Nanobody substitutions against a DUF5678 domain-containing protein

The target was a DUF5678 domain-containing protein from a Clostridia bacterium, and the sequence used may represent just one domain of it. The site combined helical surface with a strand and neighbouring loops. Nothing here was measured: all structures and outcomes came from a structure prediction model.

Target sequence: MAWVTTEFEGGGKVMAVELTAVQKARKVQFANRRWFDDHLDELIAKYPGQVIAVHGDNVVAISSSNALRPEVQYREVVEQVQGKYDLDEVMITMVNREPVWNVWFPKKAE

Starting nanobody (VHH): EVQLVESGGGLVQAGGSLRLSCAASGSLSNIVIMGWYRQAPGKQRVVVASILSDGSTSYSNSVKGRFTISRDNAKNTVYLQMNSLKPEDTAVYYCWLLKMYAGIYWGQGTQVTVSS

Structure prediction before any mutation:
């Protein structure tokens, strides 16, 4: 169950296939991230505060408005891309940097 | 580093019910959405359900009315209640979450098999 890269769990062929699938998804996401970073100034100008999905050197989905809560925007983009792309192969991100968003699981009592 | 651990899968007769659980641990900041997706043999993975922090939910048409996603914030856990199961619901079910700037994380999956 647990893996280390230089050590195989059982038969190497099965691990190589699993690692190859993970490596493929990571390569696609690195390419998506690189394209996003290379175009960040343009993207901020076009889609400030919106959530987008990046695939294949393109913006393939966009949230409807930056006035929506971030969670709603992310759900909109997921709904646009699911069924068309594997979610592992699409970079979904807000076009901005935001403070830490900790509304999901409660913090420990302060 | 987020870890997602699914449980609750198994073999069930058509018309039966199962409840899946997804326990989240590790770095839980910046989560914007959690959900479930499934992959049937030889098929593409598809989103089944999602839930936001305010409790609002979304479902695929194939499961609407039969499946319910919910969460227990005290346990850092999200659930999928699956009722009226059909053979076409047979799949590996994966919990997923999406972080604002860090992308998507998946669990290892739990097998659900619905026999006729």
């Amino acid at each position: 169950m647990a893996w280390v890269t230089t050590e195989f769990e059982g038969g190497g062929k099965v691990m190589a296939v699993e690692l190859t699938a993970v490596q493929k998804a990571r390569k696609v996401q690195f390419a998506n991230r690189r394209w996003f970073d290379d175009h960040l100034d343009e993207l901020i100008a076009k889609y400030p505060g919106q959530v987008i999905a990046v695939h294949g050197d393109n913006v393939v989905a966009i949230s409807s408005s930056n006035a929506l809560r971030p969670e709603v925007q992310y759900r909109e983009v997921v709904e646009q891309v699911q069924g068309k792309y594997d979610l592992d192969e699409v970079m979904i991100t807000m076009v901005n940097r935001e403070p830490v968003w900790n509304v999901w699981f409660p913090k420990k009592a302060e | 580093e987020v870890q997602l651990v699914e449980s609750g899968g198994g073999l069930v007769q058509a018309g039966g019910s199962l409840r899946l659980s997804c326990a989240a641990s590790g770095s839980l900041s910046n989560i914007v959405i959690m959900g479930w997706y499934r992959q049937a043999p030889g098929k593409q993975r598809v989103v089944v359900a999602s839930i936001l922090s305010d409790g609002s939910t979304s479902y695929s048409n194939s499961v609407k009315g039969r499946f319910t996603i919910s969460r227990d914030n005290a346990k850092n856990t999200v659930y999928l209640q699956m009722n009226s199961l059909k053979p076409e619901d047979t799949a590996v079910y994966y919990c997923w979450l999406l972080k604002m700037y860090a992308g998507i994380y998946w669990g290892q999956g739990t097998q659900v098999t619905v026999s006729s």

Residues are numbered sequentially along each chain, without an antibody numbering scheme. At the start, the binder's CDR1 and CDR2 met the target helix bearing E71, Y74 and R75, while CDR3 reached target L87, I92 and M94. Each variant was built on the incumbent, the best design up to that point, and compared with it.

The first variant, S56V, replaced a CDR2 serine that hydrogen-bonded to target R75. It was flagged as probably a looser binder than the incumbent. The valine only grazed R75 and the pose moved, with binder L52 losing target V72 and binder V47 picking up target L87. Valine has no polar group to offer a guanidinium, which likely explained the loss.

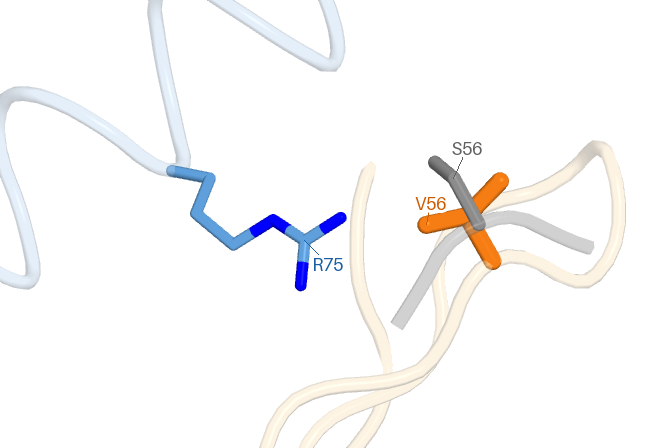
S56V beside target R75, with the old side chain in gray, the new one in orange and target residues in blue. Throughout, dashed lines are the polar contacts of just the one model drawn; some don't hold up in repeat predictions, and the text doesn't count them.

I51R changed a CDR2 isoleucine that made only marginal contact with target W104. The substitution made predicted binding much weaker, and the complex could not be placed with confidence. This position usually points into a nanobody's core, so a long, charged side chain may have disturbed the support for CDR2.

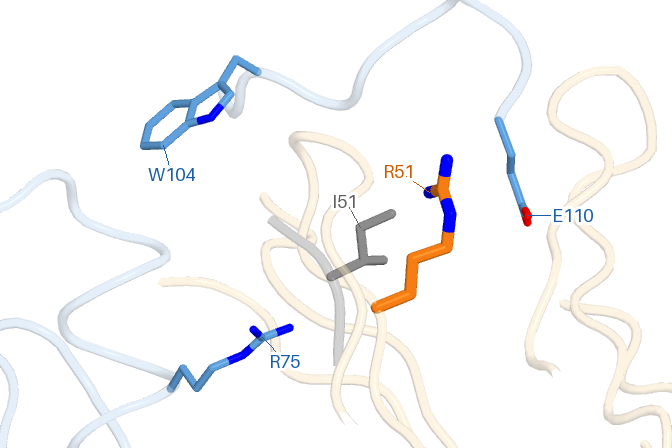
I51R with target R75, W104 and E110.

S53M removed a CDR2 serine that hydrogen-bonded to target E71 through both side chain and backbone and lay against target V103 and W104. In silico, affinity was essentially unaltered. The methionine hardly reached E71, and binder D54 came close to that like-charged residue. Binder Y101 exchanged its packing on target E98 for a hydrogen bond to the backbone of target V100. The serine's contacts appeared dispensable, or at least replaceable.

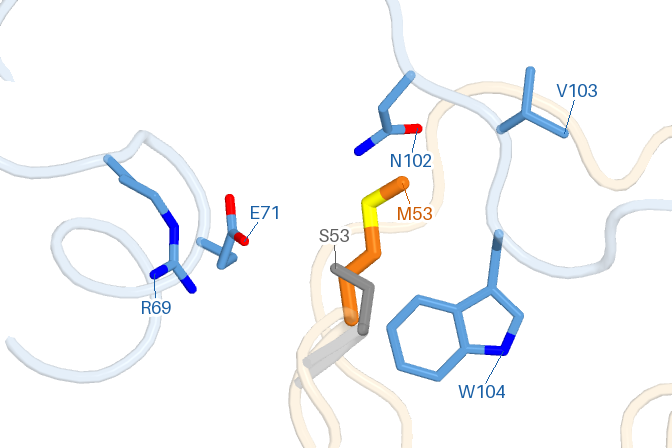
S53M with target R69, E71, N102, V103 and W104.

S56D returned to the binder serine that hydrogen-bonded to target R75. This variant was expected to bind more avidly than the incumbent. In a shifted pose, the aspartate formed a salt bridge with R75 and also hydrogen-bonded to it through the backbone. A short carboxylate probably complemented the arginine better than a neutral hydroxyl had. S56D was carried forward.

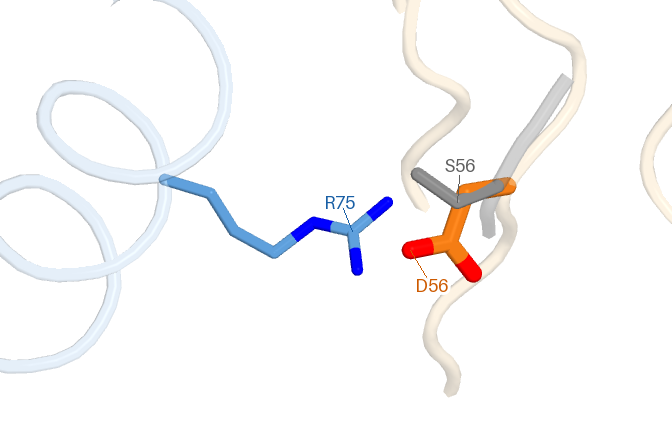
S56D beside target R75.

D56Y exchanged that aspartate, with its salt bridge and backbone hydrogen bond to target R75, for an aromatic residue. Assessed for binding, the variant was predicted to hold the target far less strongly than the incumbent, and it yielded no reliable pose. Tyrosine can stack on arginine, but the results at this position suggested a need for a small polar side chain, preferably an acidic one.

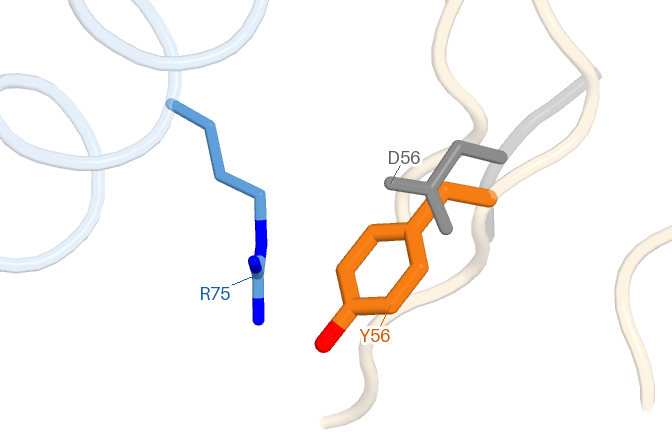
D56Y beside target R75.

S50Q lengthened a CDR2 serine that had only brushed target R75. Versus the incumbent, modelled binding was much worse. The glutamine made slight contact with target V78, and the binder settled differently. Binder D56 lost its backbone hydrogen bond to R75, and binder S58 lost its packing there. New contacts, including binder I31 on target W104 and binder N73 on target F105, did not compensate. The longer side chain may have pushed CDR2 out of register with the helix.

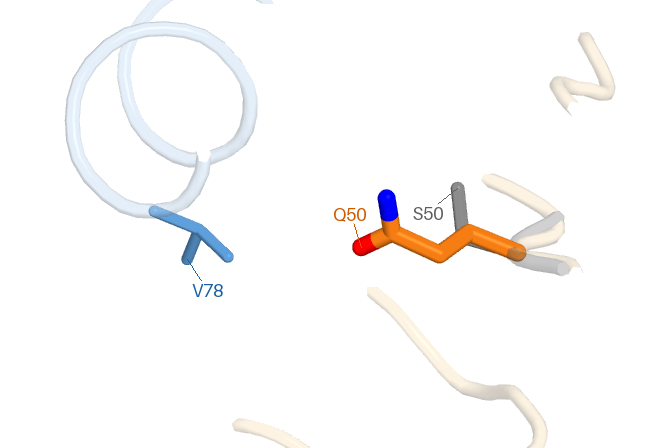
S50Q near target V78, with the old binder superimposed on the new pose.

V32N altered a CDR1 valine that rested on target E71 and Y74. It was flagged as probably binding far more loosely than the incumbent. The asparagine scarcely met E71 and no longer packed on Y74. As the pose shifted, binder Y101 lost target N96, although binder S53 gained a backbone hydrogen bond to E71. The two side chains are similar in size, so the likely cause was a polar amide sitting where nonpolar packing was preferred.

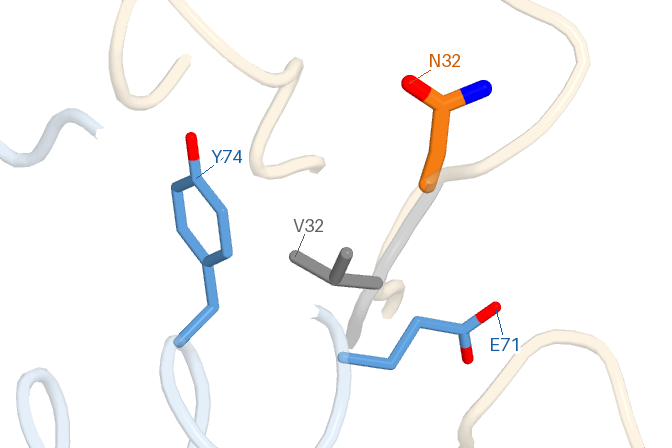
V32N with target E71 and Y74.

G103L added a side chain to a CDR3 glycine that had no consistent contact with the target. The substitution made computed binding stronger. The leucine packed against target Q29, on a helix, and M91, on a strand. It probably buried surface that glycine had left uncovered, and it may also have made the loop less flexible. G103L joined S56D in the incumbent.

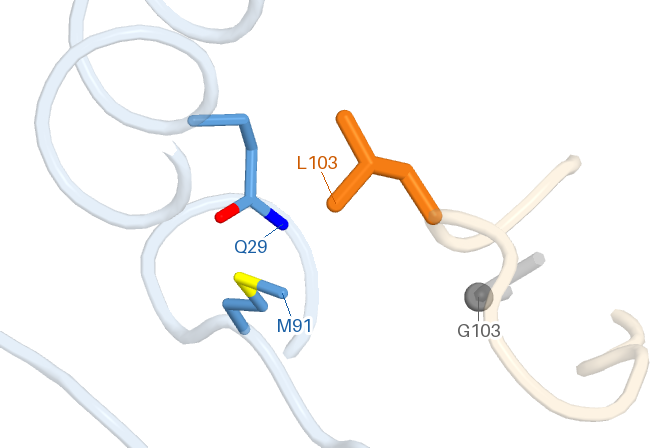
G103L with target Q29 and M91.

S53G stripped the side chain from the binder serine that hydrogen-bonded to target E71. In silico, affinity stayed about where it was. The glycine made only glancing contact with target W104, while binder N30 gained hydrogen bonds to the backbone of target N102 and binder I31 packed on W104. With both methionine and glycine tolerated, the hydroxyl seemed to contribute little on balance. The incumbent kept its serine.

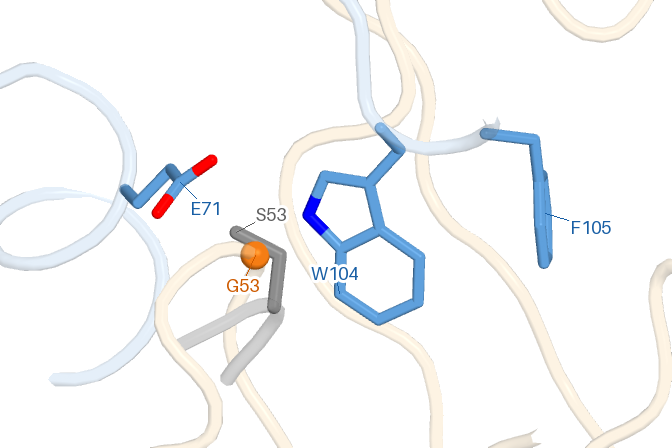
S53G with target E71, W104 and F105.

L98I swapped in an isomer for a CDR3 leucine that, in this incumbent, only skimmed target Y74, V78 and I92. The resulting binder was expected to engage the target more avidly. The isoleucine packed against Y74 and I92, although binder S58 lost its packing on target R75. Since size and polarity were unchanged, shape was the likely reason: branching nearer the backbone seemed to suit this hydrophobic patch. L98I was carried forward with S56D and G103L.

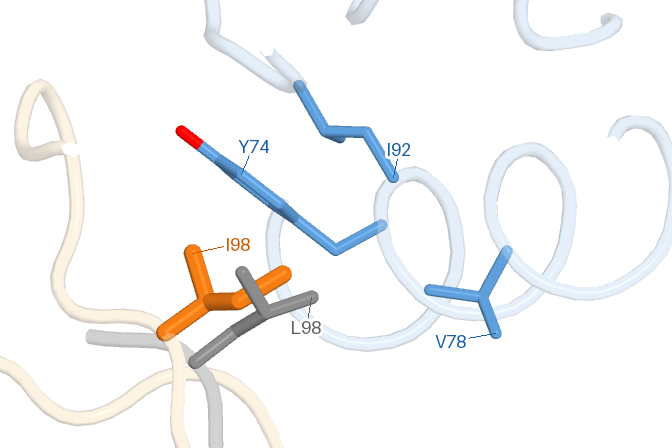
L98I with target Y74, V78 and I92.

I104D put a charge in place of the CDR3 isoleucine that lay against target L87. The variant was predicted to bind far less strongly than the incumbent, and no trustworthy pose emerged. A carboxylate is costly to bury against leucine, and the nearby target D88 may have added repulsion.

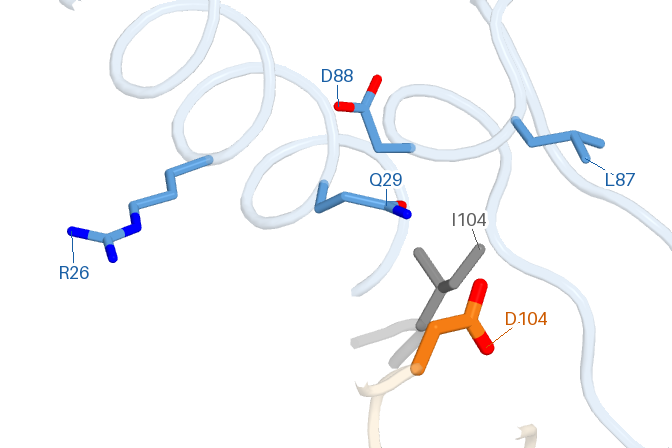
I104D with target R26, Q29, L87 and D88.

L103Y enlarged the binder leucine, which by then contacted target F30 as well as Q29 and M91. Versus the incumbent, it bound worse in the model. The tyrosine kept Q29 and reached target R33 but gave up F30 and M91, and a new salt bridge between binder R45 and target D86 did not make up the difference. The flat ring probably fitted the nonpolar part of this patch less well than leucine.

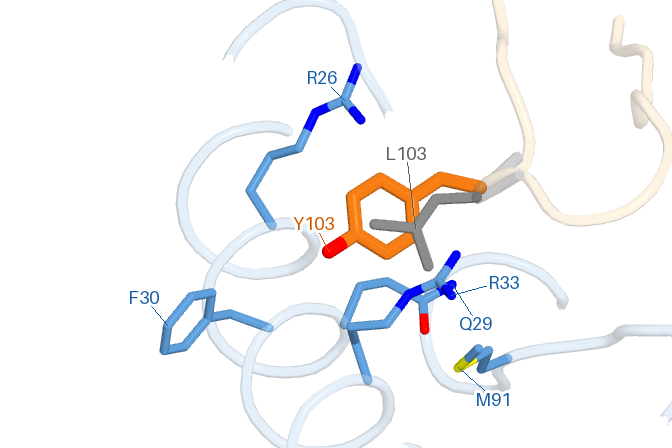
L103Y with target R26, Q29, F30, R33 and M91.

V32N was then tried on the incumbent carrying S56D/L98I/G103L, where the valine still sat on target E71 and Y74. It was flagged as probably a much looser binder, this time without a dependable pose. The agreement between the two backgrounds supported the inference that this position needed nonpolar packing, even with a better fitting CDR3.

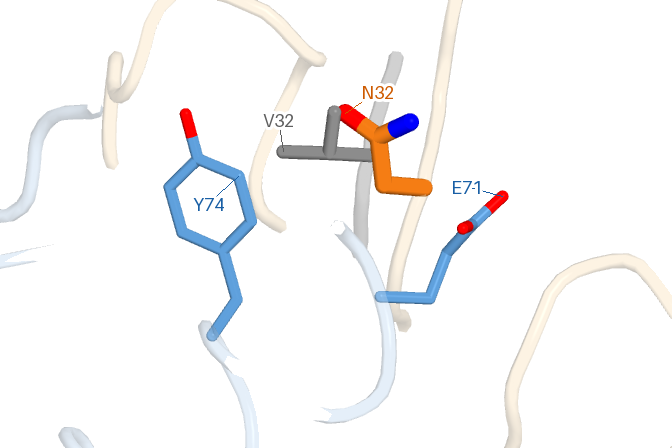
V32N in the S56D/L98I/G103L background, with target E71 and Y74.

S29L replaced a CDR1 serine that had no persistent contact with the target. It made predicted binding much weaker. The leucine found no lasting contact either, but the pose changed and binder Y101 gained a hydrogen bond to target N96. The contacts did not explain the loss, and an effect on the shape of CDR1 was only a possibility.

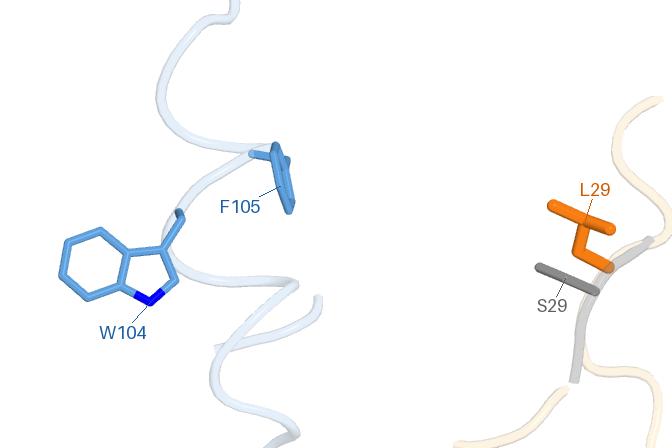
S29L with target W104 and F105.

S58A removed the CDR2 hydroxyl that hydrogen-bonded to target E79. In silico, it left affinity about the same. The alanine packed on target R75, which also gained hydrogen bonds with binder S50 and, through the backbone, binder D56. These may have offset the lost bond, or that bond may have been worth little in competition with water. The substitution was not kept.

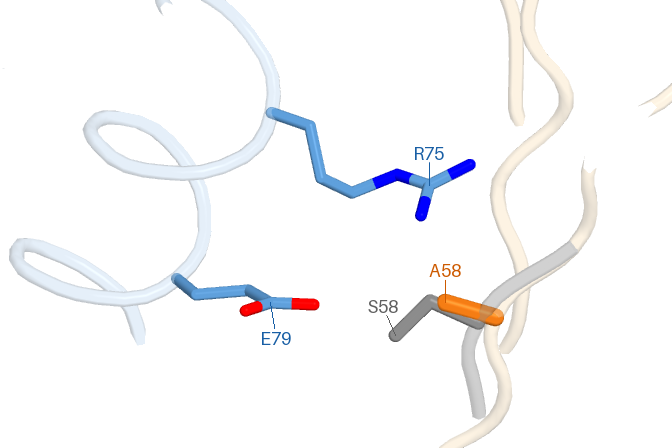
S58A with target R75 and E79.

I104F placed an aromatic ring where the binder's isoleucine met target L87. This binder was expected to hold the target less avidly than the incumbent. The phenylalanine packed on both L87 and target D88, and binder R45 gained a salt bridge to target D86. However, the pose shifted, and binder L103 came away from target F30 and M91. The ring apparently found room at the expense of its neighbour's packing.

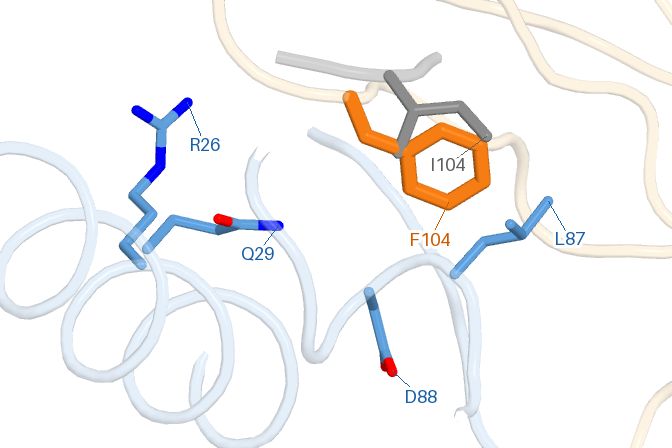
I104F with target R26, Q29, L87 and D88.

L103M substituted an unbranched side chain for the binder leucine that touched target Q29, F30 and M91. When binding was assessed, the variant was predicted to attach less strongly than the incumbent. The methionine retained only Q29. In the altered pose, binder Y101 lost target P99 and gained a hydrogen bond to target N96. Like tyrosine, methionine missed F30 and M91, suggesting that leucine's branched shape mattered as well as its hydrophobicity.

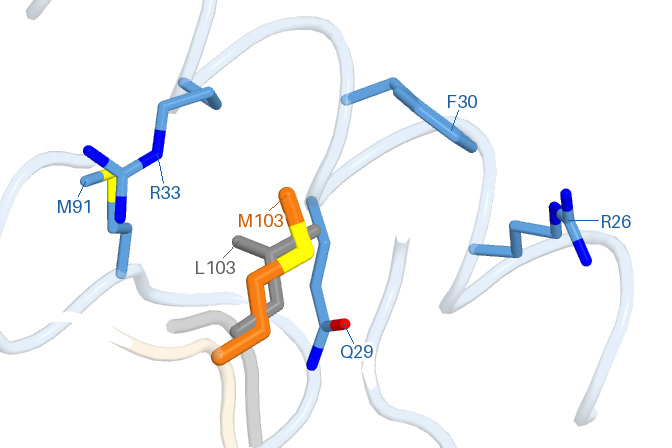
L103M with target R26, Q29, F30, R33 and M91.

I104Y brought a phenol to the position where the binder's isoleucine packed on target L87. Versus the incumbent, computed binding was far worse. The tyrosine left L87 for target I92, and binder I98 lost its own contact with I92. Binder Y37 also lost L87 and binder L103 lost target Q29, while binder A102 gained target M91. Together with the aspartate and phenylalanine results, this pointed to a space suited to a compact aliphatic side chain.

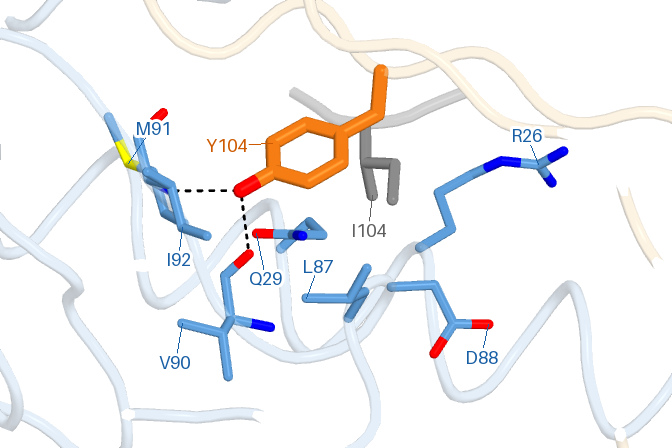
I104Y with target R26, Q29, L87, D88, V90, M91 and I92.

The best design overall was S56D/L98I/G103L. It was predicted to bind far better than the starting nanobody, and its interface was modelled with confidence.

Final sequence: EVQLVESGGGLVQAGGSLRLSCAASGSLSNIVIMGWYRQAPGKQRVVVASILSDGDTSYSNSVKGRFTISRDNAKNTVYLQMNSLKPEDTAVYYCWLIKMYALIYWGQGTQVTVSS

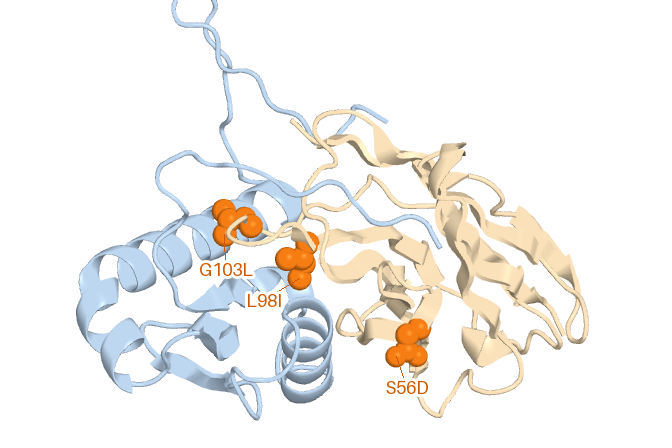
The whole final complex, with the target in pale blue, the binder in pale orange and the side chains that differ from the start as orange spheres.

Against this target, the predictions favored a short acid at binder position 56 to pair with target R75, along with branched aliphatic side chains at closely fitted positions. These were valine at 32 on target E71 and Y74, isoleucine at 98 on target Y74 and I92, leucine at 103 on target Q29, F30 and M91, and isoleucine at 104 on target L87. Binder positions 53 and 58 tolerated the replacements tried. Other contacts in the final model were never tested by substitution, including binder D54 with target R69, binder R45 with target D88, and binder Y101 with target M94, N96, E98 and P99.

The predictions argued against valine or tyrosine at binder position 56, asparagine at 32, tyrosine or methionine at 103, and an acid or aromatic ring at 104. They also favored leaving binder S29, S50 and I51 alone, since larger side chains there were heavily penalized even though the original residues had little or no contact with the target.